The target is a helix-turn-helix domain protein from Oxalobacteraceae, possibly one domain of the full protein: MRSIGEILKEERLRLAMNQDDFAAVGGLKRRAQTLYEQNERSPDAVYLRALAAIGVDVQYILTGEQAASALTQFEKDLLAGYRNLDQRGKAGVLGMINGMNAEPGDMQHHFIKQPVSGRTNSR

The starting binder is a nanobody (VHH): QVQLVESGGGLVQPGGSLRLSCAASRSISGMALVGWYRQAPGKERESVASHNKNGVTNYADSVKGRFTISRDNAKNTVYLQMNSLKPEDTAVYYCTTIDDYRGKRSWGQGTQVTVSS

Residues are numbered sequentially along each chain, not by an antibody scheme. All structures and effects described here are computed predictions, and real binding may differ.

The site centres on a target helix carrying Asp21, Ala24 and Val25 and the following loop, Gly27 to Lys29, with Ala53 and Ile54 of another helix alongside. In the starting design, the first parent, binder Tyr37, Ile98 and Arg105 meet target Asp21, while Leu33 covers target Ala24 and Val25. In the binder's CDR2, Asn52 and Asn58 hydrogen-bond to the backbone of target Val25 and Leu28, respectively. Each variant is compared with the current parent and succeeds it only if predicted to be better.

The first variant, Ser50Phe/Asp100Trp, comes out behind in the prediction. In the parent, Ser50 of CDR2 only grazes target Ala24, and Asp100 of CDR3 grazes target Ala53 and Ile54. With both aromatic replacements the binder cannot be placed reliably. The rings may be too bulky, although neither can be blamed individually.

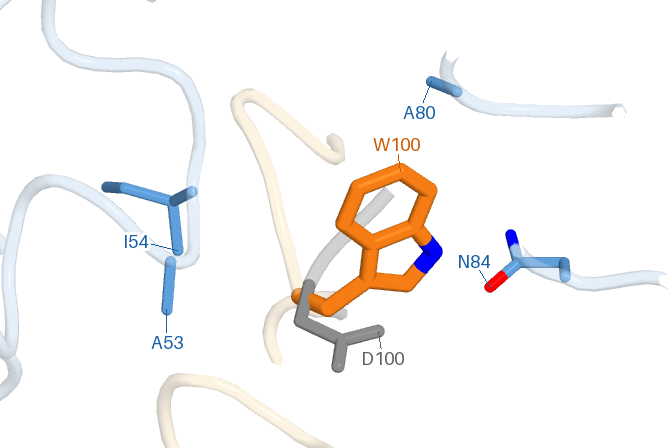
Asp100Trp is laid onto the parent's pose near target Ala53 and Ile54, with the old side chain gray, the new one orange and target residues blue. The close-ups each come from a single predicted structure, whose polar contacts are dashed; the discussion ignores those that don't recur across predictions.

Tyr59Ala leaves the prediction essentially unchanged and is not retained. Tyr59 of CDR2 hydrogen-bonds through its backbone to target Lys29, whereas alanine keeps only a faint contact there. Neither that bond nor the ring appears to contribute much.

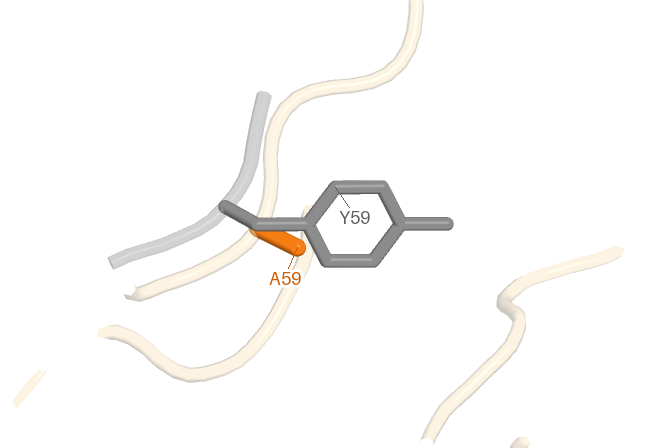
Tyr59Ala is shown, with no target residue near enough to draw.

Tyr101Arg comes out level with the parent, which stays in place. The CDR3 tyrosine has no stable target contact, and arginine merely brushes target Ala53 and Ile54. Binder Tyr37 gains packing against target Asp21, without evident benefit.

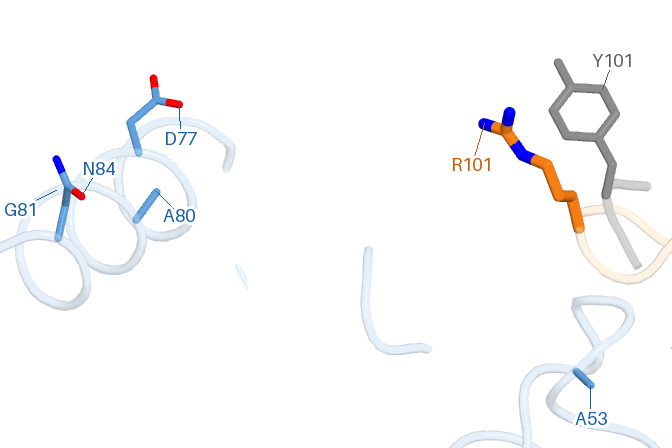
Tyr101Arg is shown with target Ala53, Asp77, Ala80 and Asn84.

Ile98Pro/Asp100Asn gives a predicted loss. These CDR3 replacements remove an isoleucine that rests against target Asp21 and a charge beside target Ala53 and Ile54. No dependable pose emerges, so new contacts cannot be read. Proline might distort the loop, but its effect is not separated from that of the asparagine.

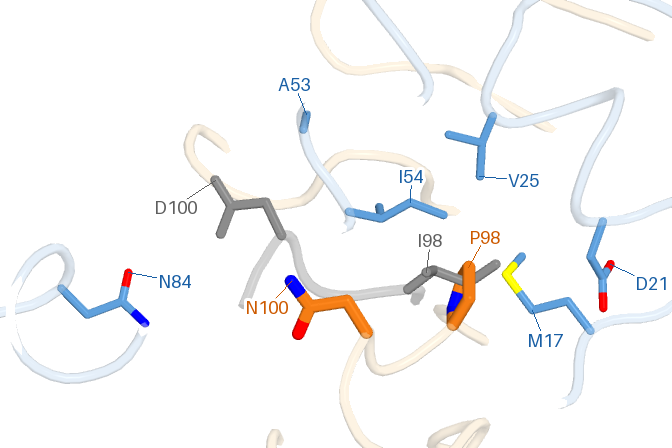
Ile98Pro/Asp100Asn is laid onto the parent's pose, with target Met17, Asp21, Val25, Ala53 and Ile54.

Thr57Ile makes no appreciable difference to the prediction and is set aside. Neither side chain at this CDR2 position engages the target consistently, which may be why exchanging a polar residue for a hydrophobic one matters so little.

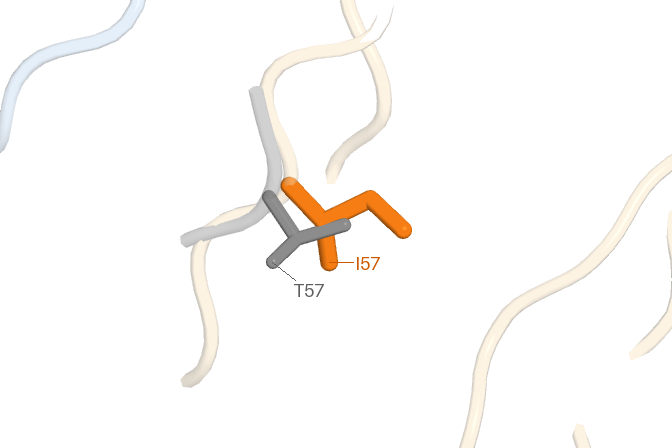
Thr57Ile is shown without target residues, as none lies close by.

With Asn52Arg, the design falls far behind in the prediction. Binder Asn52 both lies against target Val25 and hydrogen-bonds to its backbone, and the arginine variant has no reliable pose. A short amide suits a nearby backbone partner, whereas a long, charged side chain probably cannot fit the same space and keep the bond.

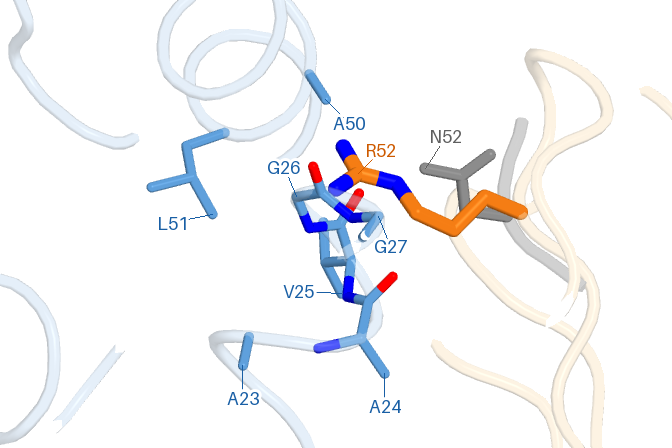
Asn52Arg is superimposed on the parent's pose beside target Ala24, Val25, Gly26 and Gly27.

Gly30Asp/Tyr101Gly brings a predicted gain and becomes the parent. Position 30 in CDR1 has no lasting target contact before or after. Binder Gly101, unlike the tyrosine, forms backbone-to-backbone hydrogen bonds with target Ala53 and Gly55. Glycine's small size and flexibility plausibly let CDR3 approach the target's main chain, although the two replacements are not tested separately.

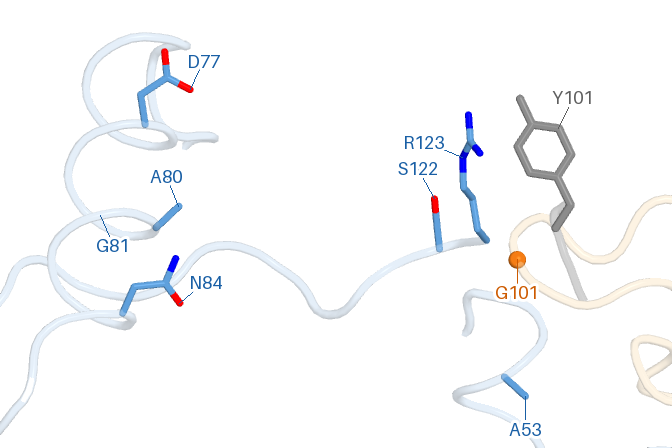
Tyr101Gly is shown with target Ala53, Asp77, Ala80 and Asn84.

Val56Ile/Arg105Met produces a large predicted loss. In the parent, Val56 of CDR2 sits against target Gly27, and Arg105 of CDR3 lies on target Asp21 and forms a salt bridge with it. The variant's placement is uncertain. Uncharged methionine cannot form that bridge, and isoleucine may crowd the target loop, so either replacement could be responsible.

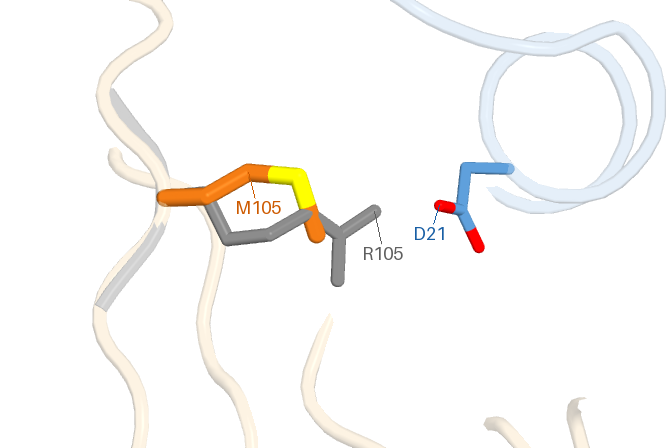
Arg105Met is laid onto the parent's pose next to target Asp21.

Asn52Trp/Val56Thr comes out far behind in the prediction. Both positions are in CDR2, where the parent's asparagine engages target Val25 and its valine covers target Gly27. No trustworthy pose shows what takes the place of these contacts. Taken with the earlier arginine, the result suggests that position 52 has little room for a large side chain, though the more polar threonine may share the blame.

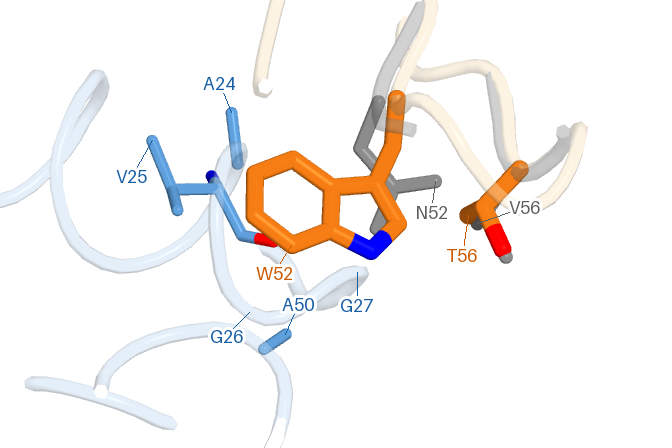
Asn52Trp/Val56Thr is superimposed on the parent's pose with target Ala24, Val25, Gly26 and Gly27.

Arg105Lys yields a large predicted gain and is carried forward. Lysine keeps the salt bridge to target Asp21 but gives up the arginine's packing against that residue. In the binder's framework, Tyr37 gains a hydrogen bond to target Asn18, and Ser47 comes to rest on target Asp20. A slimmer positive side chain may let this face of the nanobody settle closer to the helix while still pairing with its negative charge.

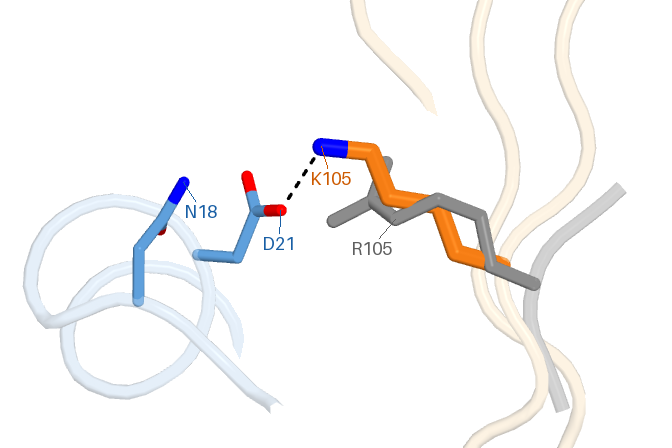
Arg105Lys is shown with target Asn18 and Asp21.

Ala32Val puts the design far behind in the prediction. The CDR1 alanine only skims target Val25 and Ile54, whereas valine presses against both, and binder Asp61 gains a salt bridge to target Lys29. However, backbone hydrogen bonds are lost between binder Gly101 and target Gly55, and between binder Gly103 and target Ile54. The added bulk probably displaces CDR3, at a cost that the new contacts do not repay.

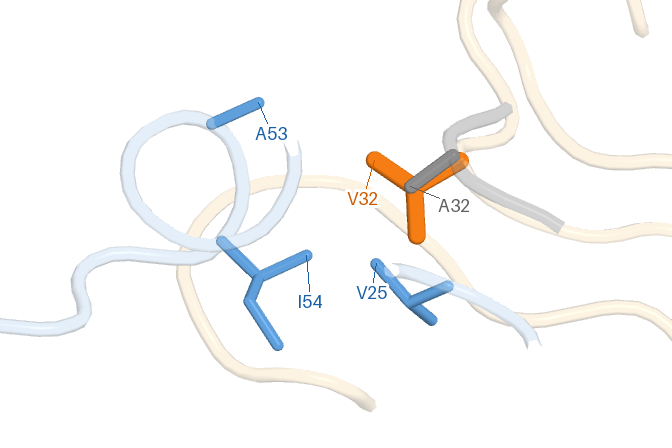
Ala32Val is shown beside target Val25, Ala53 and Ile54.

Asp100Leu/Arg102Asn comes out ahead in the prediction and takes over as parent. Leucine lies against target Ala53, which the aspartate hardly reaches, and binder Ile98 gains contact with target Met17. Position 102 remains in only marginal contact with target Leu15 and Ile54. This nonpolar patch plausibly suits uncharged CDR3 residues better than charged ones, but the gain cannot be assigned to either replacement alone.

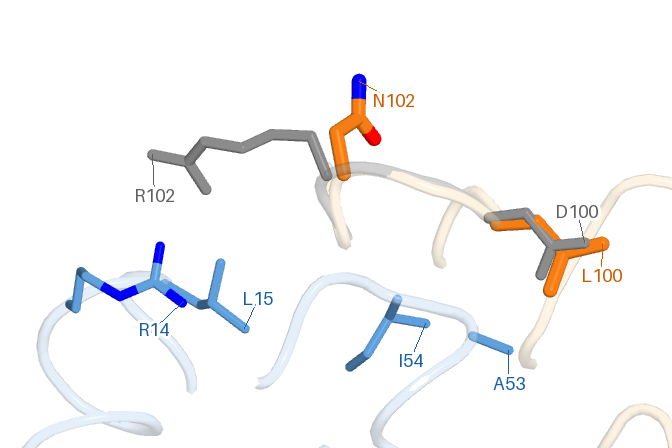
Asp100Leu/Arg102Asn is shown with target Arg14, Leu15, Ala53 and Ile54.

For Gly103Thr, the predicted loss is large. The CDR3 glycine pairs its backbone with that of target Ile54. Threonine instead hydrogen-bonds to the backbone of target Leu15 and fits against Leu15, Met17 and Ile54. Meanwhile, binder Gly101 loses its backbone bond to target Ala53, and binder Ile98 no longer rests on target Met17. The new side chain seems to make its contacts at the expense of the whole loop's fit.

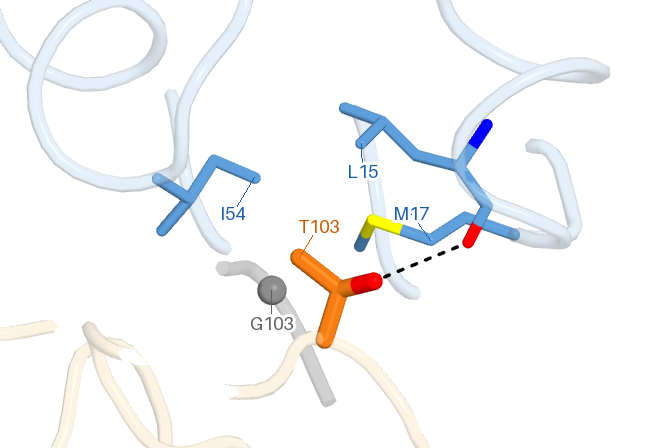
Gly103Thr is shown with target Leu15, Met17 and Ile54.

Ala32Val, repeated on the current parent, gives a predicted loss. Here the alanine already rests on target Val25, and valine extends that contact to target Ile54. Binder Ile98 loses its packing against target Met17, and the backbone bond between binder Gly103 and target Ile54 again disappears. Its loss in both backgrounds supports the idea that valine competes with CDR3 for space around Ile54.

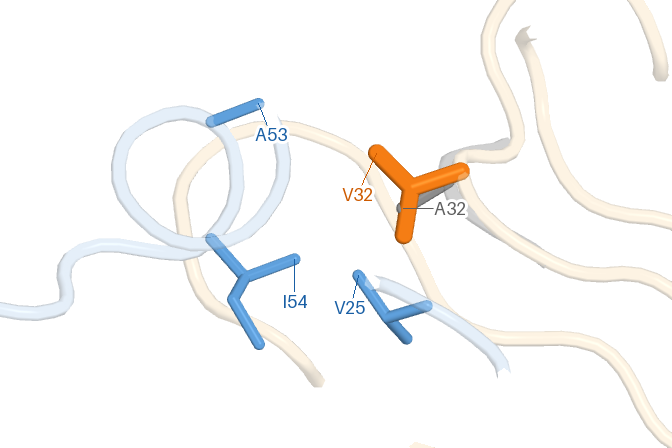
Ala32Val is shown on this parent with target Val25, Ala53 and Ile54.

Asp99Glu is about neutral in the prediction and is not adopted. Either acidic side chain makes only glancing contact with target Ile54, so lengthening this CDR3 residue adds nothing evident. Binder Ile98 loses its packing against target Met17, which suggests that this contact matters little by itself.

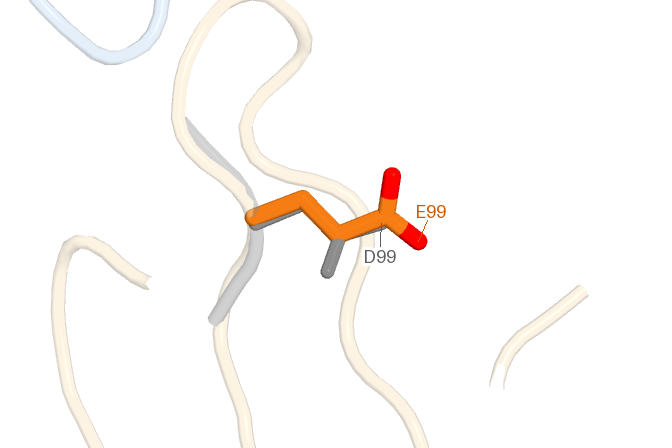
Asp99Glu is shown, with no target residue within drawing distance.

Gly101Leu/Lys105Arg falls far behind the parent in the prediction. It replaces the glycine bonded to the backbone of target Ala53 and the lysine paired with target Asp21, and the binder can no longer be positioned with confidence. The return to arginine undoes an earlier large gain, and leucine may also obstruct the close approach of CDR3.

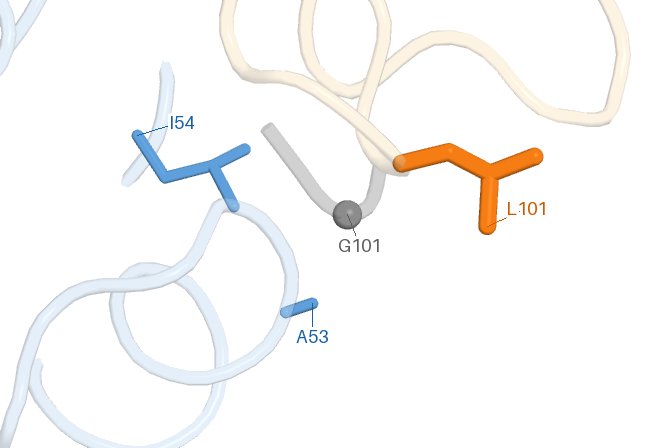
Gly101Leu is laid onto the parent's pose beside target Ala53 and Ile54.

Gly101Val/Lys105Arg results in a large predicted loss. Valine lacks the glycine's bond to target Ala53 and finds no stable partner, while arginine lies against target Asp21 and keeps the salt bridge. Binder Tyr37 loses its hydrogen bond to target Asn18, Asn52 its packing against target Val25, and Gly103 its backbone bond to target Ile54. The Tyr37 bond appears with lysine and vanishes here, which fits a role for position 105, but the share due to valine is unresolved.

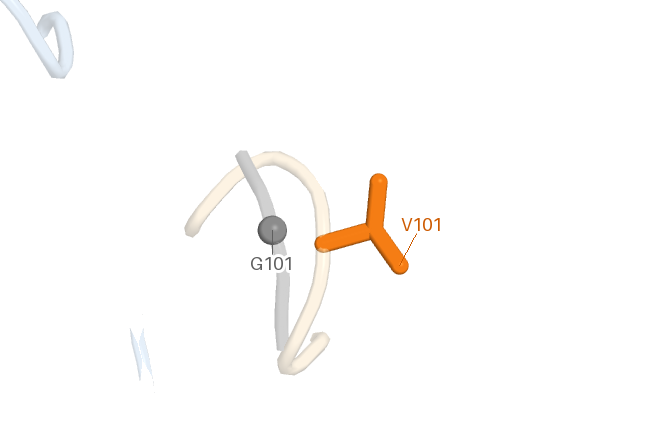
Gly101Val is shown with the parent laid onto the variant's pose and no target residue near enough to draw.

The best design overall is Gly30Asp/Asp100Leu/Tyr101Gly/Arg102Asn/Arg105Lys, which comes out far ahead of the start in the prediction and has a confidently modelled interface.

Its sequence is: QVQLVESGGGLVQPGGSLRLSCAASRSISDMALVGWYRQAPGKERESVASHNKNGVTNYADSVKGRFTISRDNAKNTVYLQMNSLKPEDTAVYYCTTIDLGNGKKSWGQGTQVTVSS

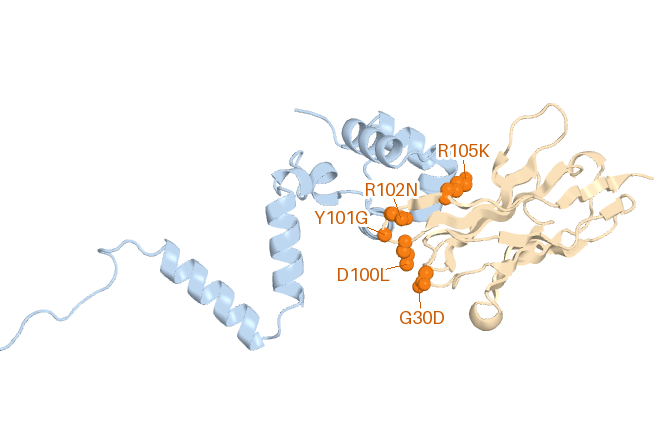
The final complex is shown with the target pale blue, the binder pale orange and the side chains that differ from the start as orange spheres.

Against this target, the predictions favor a close fit made with compact side chains. At target Asp21 they favor lysine over arginine at binder position 105, the only gain traced to a single replacement. Nearby, binder Tyr37 hydrogen-bonds to target Asn18 and Asp21, and Ser47 meets target Asp20. The nonpolar surface of target Met17, Ala24 and Val25 is covered by binder Ala32, Leu33 and Ile98. In CDR2, the short amides of Asn52 and Asn58 reach the target's backbone, with Val56 over target Gly27.

Around target Ala53 and Ile54, the predictions favor backbone pairing through binder Gly101 and Gly103, accompanied by a hydrophobic Leu100 and a neutral Asn102. They disfavor large residues at position 52, valine at 32 and threonine at 103. With less certainty, because these replacements come in pairs, they also disfavor aromatic rings at 50 and 100, proline at 98, branched side chains at 101 and loss of the charge at 105. Extra side-chain packing appears to be a poor trade when it costs CDR3 its hydrogen bonds to the target's backbone.